The target is glyoxylate/hydroxypyruvate reductase A from Actinomycetes.

Target sequence: MLHAGETPPGLESRVGDARLRFAADADELATALPGSDVLLTWDFTSDAVKEVWHDDLARSLRWVHTASAGVDRVAFPELLATPLTLTNSRGVFDRPIAEFVLGAVLAFAKDTARSLALQRDRTWRHRETETIAGRTATVVGSGPIGQAIAQLLGAAGLDVRLVGRRAADGVHAFDELPGLLPDTDYLVLAAPLTDATRGMLHSGTIALLPERARVINIGRGPLVVQDDLTAALASGRLAGAALDVFEVEPLPADSPLWTMENVLISPHMSGDVVGWKDMLVELFVDNLQRFRTGRDLRNVVDKERGYVSSSGGKA

Starting minibinder sequence: MPLDFDDLTPEEQREFYRRMEELEGEAEESADDDDALENFYMARMQVLSRLANGGKIPAAILIEF

Structure prediction before any mutation:
């Protein structure tokens, strides 16, 4: 059964009287493509669309939707030369990752890890916790994930500074970061890995943070010089860290990070949310209804540039 | 249906990390794409989903009105 357990959830019931065909590979795609109006790429790690693409096969297509934010696997010259509309799934993972970050902030503020340890020991120990309202968060990474984090932490009452590659409205330039670190209570790393961001958190930049600061990394492991962070956590130079990503994954069993009481470890799961496939389907179905009624589609990709510009194509 | 990495065989787990190394390299080549981190997270979840289902997920869905 081609779609046992892995078809787009509920899609067949959401297309009305339209005919759906599932293509597992390039050969099935070549068979199903003629006469089709819409192509949804579901396995967005597959090259099947590029492999079979021929103008004669794709002549009837009016719209291609990819279930990914990136369009590299469909943004090839032959497709880009057509008048068809290309859309993507940008922004679907922003909120779940932002929730994961807020969870880490609250876990530090409310001393959750220690409460769980005390519970396992059957120890009844009253203590005070922290409020988060009025605390300062510095979020490094101004893409959709970083913006969602800033919005959600701001809604929770934090004063949030967003840092990107270059200064923009509401965004600090990357070279301003050292000046922001001394006032930072929560440093959130949500940037892609580039030559500029590799090792951005190292002994020198850690020294600019106050001792009360906590680091949350849901970006990429090599954003952090891990030995420098480990030393700072062990010495109490930093109050704590929530680490979802590491220089080496899985984190080696002999890492000292495993036993530090001020470290929260998760196995690269900040984007791993139940229902993520349903979220992708909901976006596609919303666009399908727009398409059928002649309304503007969401997430239209600028085919000259190969990706969605901010705010749905204003580029 | 929730995915559990521990339900993968050891061979599937090794393949997951091999694919992650490839995806990390691709993400670094897209250094100026504002969506680079989101693309990486989405691709990671799709690789995990594909492996958990023995590679039996549709590459594409075609719709004809």
């Amino acid at each position: 059964m081609l779609h046992a357990g892995e078809t787009p959830p509920g899609l067949e019931s959401r297309v009305g009287d339209a005919r759906l065909r599932f293509a597992a590979d390039a050969d099935e795609l070549a068979t199903a493509l003629p006469g089709s109006d819409v192509l949804l790429t579901w396995d967005f790690t597959s090259d099947a669309v590029k492999e079979v693409w021929h103008d004669d096969l794709a002549r009837s297509l009016r719209w291609v939707h990819t279930a990914s934010a990136g369009v590299d696997r469909v943004a090839f010259p032959e497709l880009l030369a057509t008048p068809l509309t290309l859309t993507n799934s940008r922004g679907v993972f922003d909120r779940p990752i932002a929730e994961f970050v807020l969870g880490a902030v609250l876990a530090f503020a409310k001393d959750t890890a220690r409460s769980l340890a005390l519970q396992r020991d059957r120890t009844w120990r009253h203590r005070e916790t922290e409020t988060i309202a009025g605390r300062t968060a510095t979020v490094v990474g101004s893409g959709p994930i970083g913006q969602a984090i800033a919005q959600l932490l701001g809604a929770a009452g934090l004063d949030v500074r967003l840092v990107g590659r270059r200064a923009a409205d509401g965004v600090h330039a990357f070279d301003e970061l050292p000046g922001l670190l001394p006032d930072t209570d929560y440093l959130v790393l949500a940037a892609p890995l580039t030559d500029a961001t590799r090792g951005m958190l190292h002994s020198g930049t850690i020294a600019l943070l106050p001792e009360r600061a906590r680091v949350i990394n849901i970006g990429r492991g090599p954003l952090v010089v891990q030995d420098d962070l480990t030393a700072a956590l062990a010495s109490g130079r930093l109050a704590g860290a929530a680490l979802d990503v590491f220089e080496v994954e899985p984190l080696p069993a002999d890492s000292p990070l495993w036993t530090m009481e001020n470290v929260l470890i998760s196995p690269h799961m900040s984007g791993d949310v139940v229902g993520w496939k349903d979220m992708l389907v909901e976006l596609f179905v919303d666009n399908l209804q727009r398409f059928r009624t002649g309304r503007d589609l969401r997430n239209v990709v600028d085919k000259e540039r190969g990706y969605v510009s901010s705010s749905g194509g204003k580029a | 249906m929730p995915l559990d990495f521990d339900d993968l065989t050891p061979e599937e787990q090794r393949e997951f990390y091999r694919r992650m190394e490839e995806l990390e390299g691709e993400a670094e080549e897209s250094a100026d794409d504002d969506d680079a981190l989101e693309n990486f997270y989405m691709a990671r979840m799709q690789v995990l989903s594909r492996l958990a289902n023995g590679g039996k997920i549709p590459a594409a869905i075609l719709i004809e009105f």

Every structure and effect described here rests on a computed prediction of the interface, not on measurement.

The first candidate, R44->Y with I61->K, seems in prediction to bind far less strongly than the reference, meaning the best design so far, here the starting one. In the binder's second helix, R44 hydrogen-bonds to the backbone of target H268 and forms a salt bridge with target D272. On the binder's strand, I61 nestles among target P8, F22, L40 and W42. The variant cannot be placed reliably, so its contacts are unknown, but burying lysine's charge among those nonpolar residues is plausibly costly.

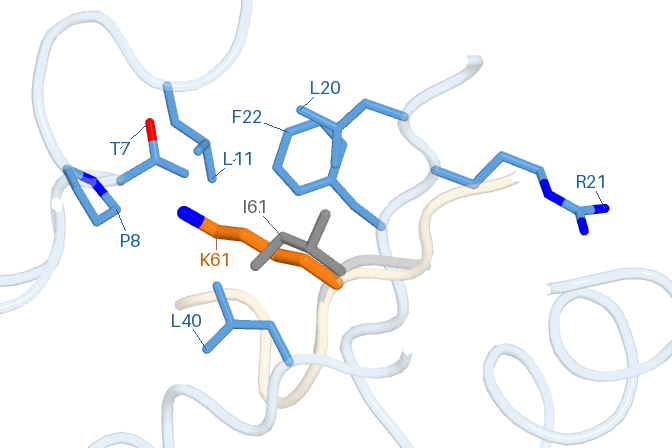
I61->K, with the old side chain in gray, the new in orange, and target residues including P8, F22 and L40 in blue. Only one of the repeated predictions is pictured each time, with dashes for its possible hydrogen bonds; a bond that most other predictions lack is treated as absent in the text.

For R44->M with R50->Y, the predicted effect is unfavorable for binding. Binder M44 still rests against target H268 but loses the hydrogen bond and the salt bridge. Further along the helix, binder Y50 only grazes target D43, which arginine pairs with. Leaving both target aspartates without these positive partners probably explains the decline.

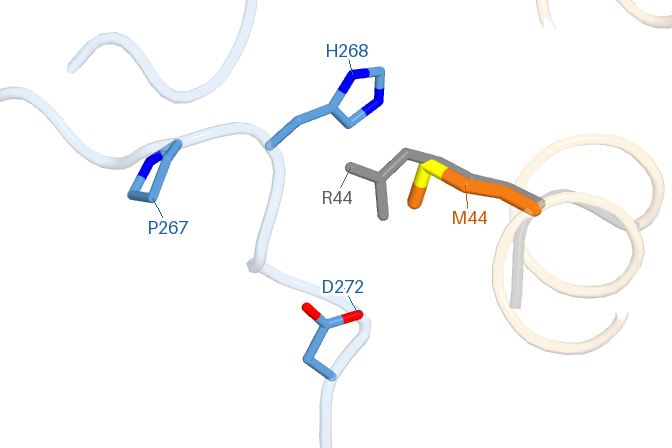
R44->M beside target P267, H268 and D272.

Here is what F40->E with I63->W does: it leaves predicted affinity about unchanged. Binder position 40 trades aromatic packing on target R220 and H268 for a salt bridge with R220. On the strand, binder W63 keeps its backbone bonds and reaches further, to target L11, V15, V38 and L40. Some packing disappears elsewhere, so gains and losses may cancel. The reference stays, as it does whenever a candidate ties or falls short.

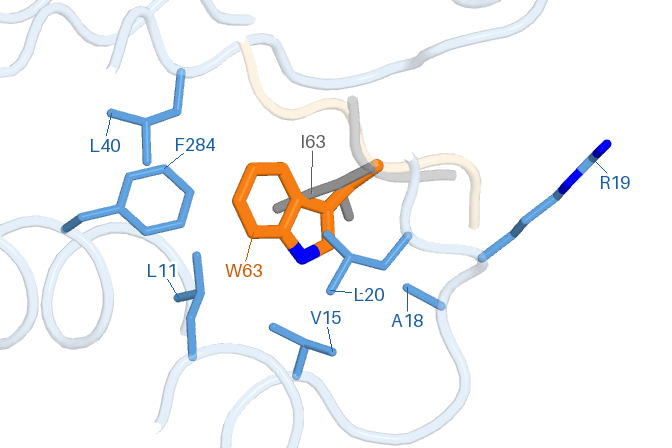
I63->W among target L11, V15, L20, L40 and F284.

The S30->H and N53->H variant appears, as modelled, to bind about as strongly as the reference. In a binder loop, H30 hydrogen-bonds and packs with target D72, which serine hardly reaches, while binder H53 reproduces asparagine's contacts with target E6. An added contact need not bring a predicted gain.

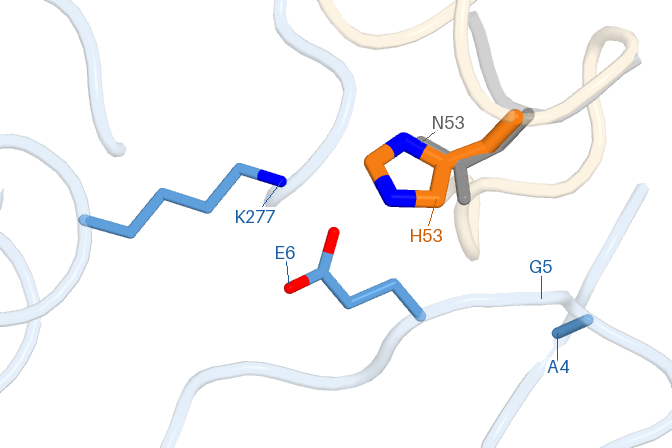
N53->H near target E6 and K277.

For A31->T with L37->K, the computed effect on binding is strongly unfavorable. Early in the second helix, binder L37 fits against target I145, A190, G219 and R220. Lysine finds hydrogen bonds to the backbone of target I218 and G219, but these probably cannot repay the cost of stripping water from its charge. Binder loop position 31 also loses touch with target T194, and salt bridges to target R73 and R198 vanish, so lysine may not be solely responsible.

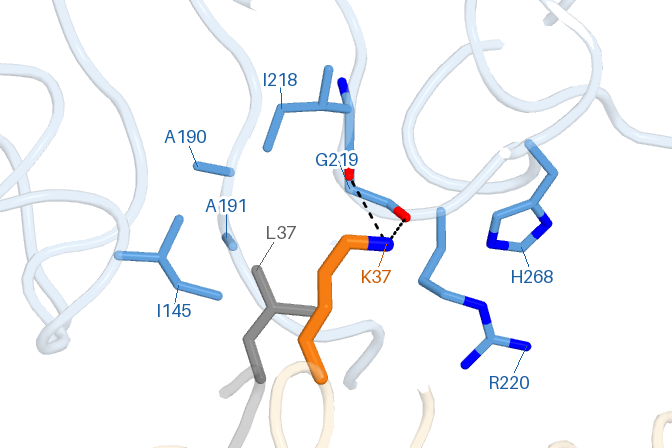
L37->K among target I145, A190, I218, G219 and R220.

What E24->D with I61->L does is keep predicted affinity roughly level. In the first helix, the shorter binder D24 retains the salt bridge with target R220. Binder L61 keeps isoleucine's nonpolar neighbors and adds target L20. Both substitutions preserve side-chain chemistry, which likely explains the tolerance.

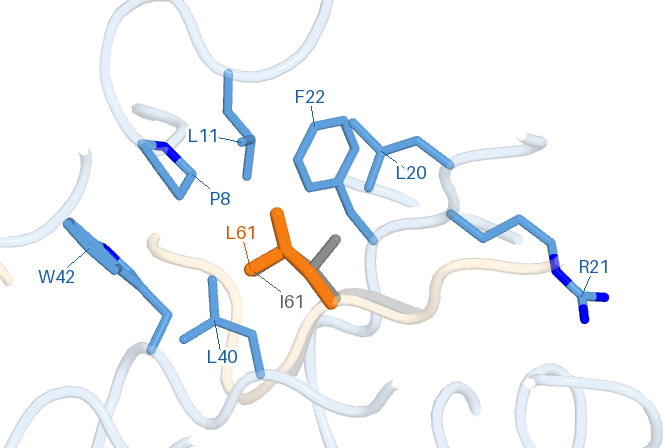
I61->L among target P8, L20, F22, L40 and W42.

It seems that the E28->M and D35->N variant binds more strongly in prediction, and it becomes the reference. In the first helix, binder M28 stays against target L193 but gives up a salt bridge with target R198. Near the start of the second, binder N35 replaces a salt bridge to target R90 with a hydrogen bond. Neutral side chains may be cheaper to bury here, though neither substitution can be credited alone.

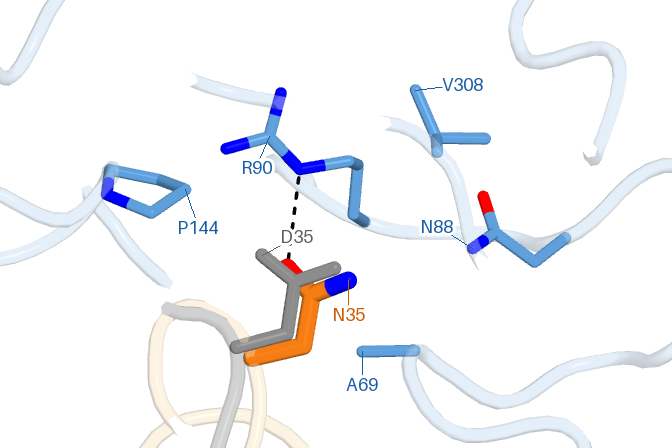
D35->N beside target A69, N88 and R90.

The candidate with M42->Q and L62->V has an unfavorable predicted effect on binding. Binder M42, midway along the second helix, sits among target F44, S68, A69, S89 and F93. Glutamine hydrogen-bonds to the backbone of target A69 and S89, while binder N39 loses its own bond to A69. On the strand, the smaller binder V62 no longer reaches target L29 and L39. Either the polar reshuffle or the thinner packing could be responsible.

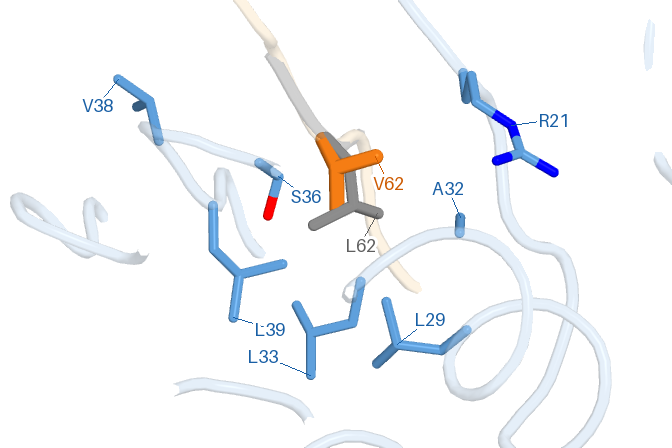
L62->V near target L29, A32, L33 and L39.

Here is the result of F40->Q with Q46->L: expected affinity stays about the same. Binder Q40 keeps contact with target R220 and adds a hydrogen bond to it. Binder L46 loses a hydrogen bond to the backbone of target W42 but lies against target D43, F44 and T45. Neither original side chain looks indispensable.

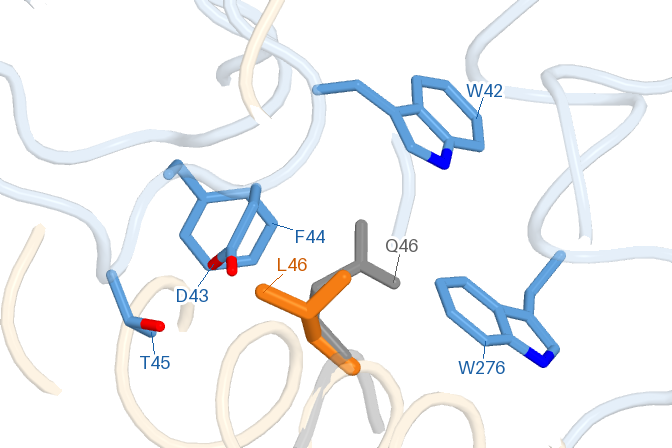
Q46->L beside target W42, D43, F44 and T45.

The Y41->L and I61->E variant is predicted to bind less strongly than the reference. In the second helix, binder Y41 hydrogen-bonds to target S270 and the backbone of target I218, which leucine's side chain cannot do. Binder E61 brings charge into a nonpolar site, and binder P58 and A59 lose backbone bonds to the target's W42–D43 segment. Both changes plausibly contribute.

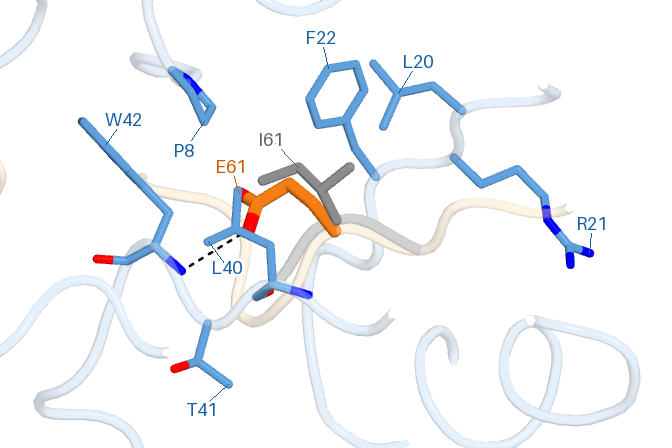
I61->E among target P8, F22, L40 and W42.

For R50->K with P58->K, the predicted effect is neutral for binding. Binder K50 preserves the salt bridge with target D43, suggesting that either positive side chain serves. In the loop before the strand, binder K58 stays against target T7 and F22 and exchanges a backbone bond with target D43 for one with target E6.

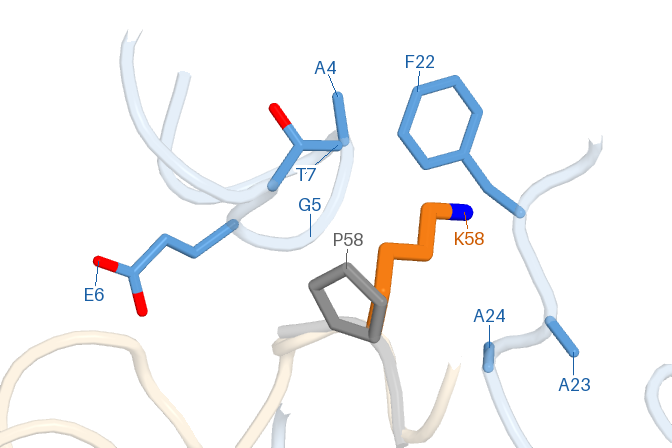
P58->K near target E6, T7, F22 and A24.

Here is what M42->Q with M45->L does: it lowers predicted affinity. Binder L45 touches the same target residues as methionine, namely F93, D272 and W276. Binder Q42 again bonds to the backbone of target A69 and S89, and binder N39 again loses its hold on A69. That repetition casts suspicion on glutamine without isolating it.

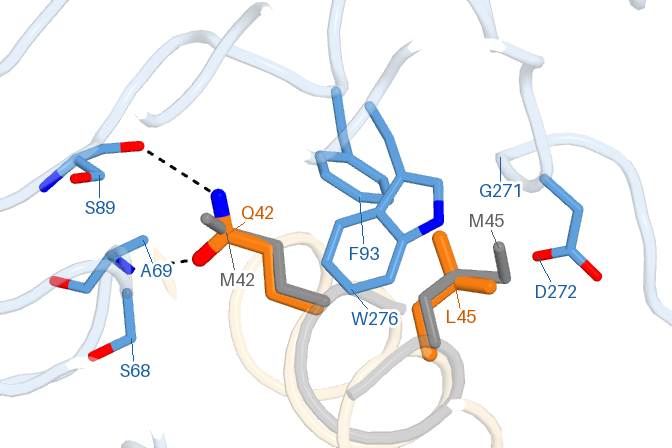
M42->Q and M45->L with target A69, S89, F93 and W276.

The M45->L and Q46->M variant appears, as modelled, to bind more strongly than the reference, and replaces it. Binder L45 keeps the same partners. Binder M46 gives up the hydrogen bond to the backbone of target W42 and gains packing against target W42 and W276. A flexible nonpolar chain probably suits these aromatic rings, although leucine at 46 gives no net gain in its earlier pairing, and L45 may share the credit.

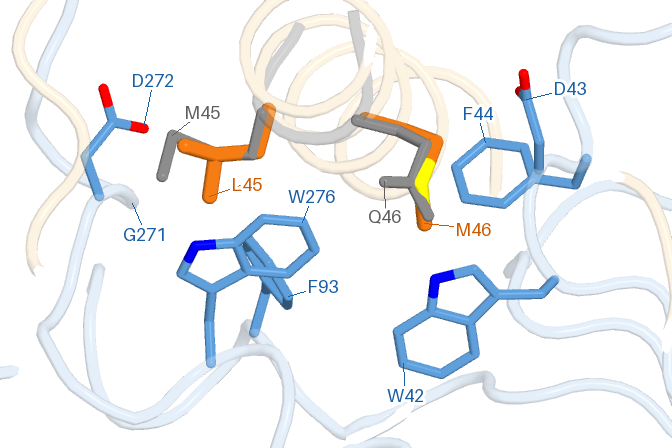
Q46->M and M45->L with target W42, F44, F93 and W276.

For N39->H with M42->Q, the computed effect on binding is neutral, so neither is kept. Binder Q42 makes its familiar backbone bonds, while binder H39 leaves target A69, keeps its bond to target G70 and leans on target F44. Glutamine is therefore tolerable in some settings, perhaps because histidine compensates or no longer competes for A69.

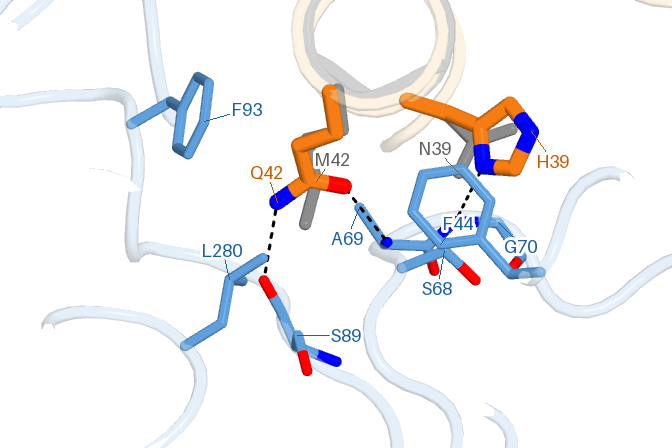
M42->Q and N39->H with target F44, A69, G70, S89 and F93.

The best design overall carries E28->M, D35->N, M45->L and Q46->M. It is predicted to bind far more strongly than the start, with a confidently modelled interface.

Final sequence: MPLDFDDLTPEEQREFYRRMEELEGEAMESADDDNALENFYMARLMVLSRLANGGKIPAAILIEF

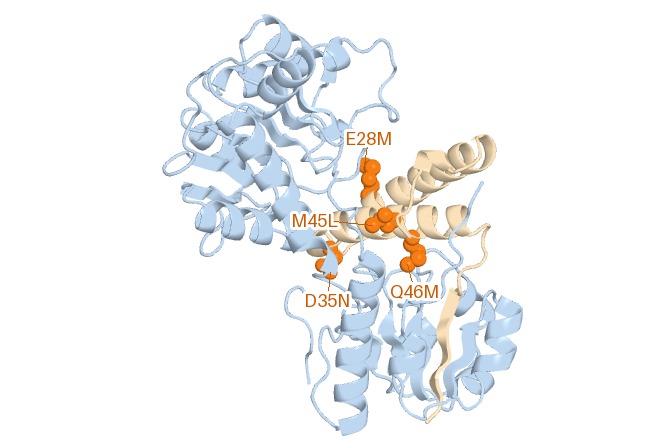
The whole final complex, with the target in pale blue, the binder in pale orange and side chains that differ from the start as orange spheres.

The predictions favor a binder whose second helix and terminal strand carry the interface. Along the helix, they favor nonpolar side chains at binder 37, 42, 45 and 46, facing target I145, F44, F93, W42 and W276. They also favor keeping a hydrogen-bonding tyrosine at binder 41, and positive charges at binder 44 and 50 opposite target D272 and D43. The strand pairs with the target's backbone and does best with isoleucine or leucine at 61 and leucine at 62. Neutral methionine and asparagine at binder 28 and 35 are jointly preferred to acids, while binder 24, 30, 40, 53, 58 and 63 tolerate the alternatives tried.

Because substitutions come in pairs, these individual preferences remain inferences. The predictions argue against charge at binder 37 or 61, against removing both positive charges at 44 and 50, and against glutamine at 42 alongside binder N39. Extra hydrogen bonds alone do not reliably raise predicted affinity.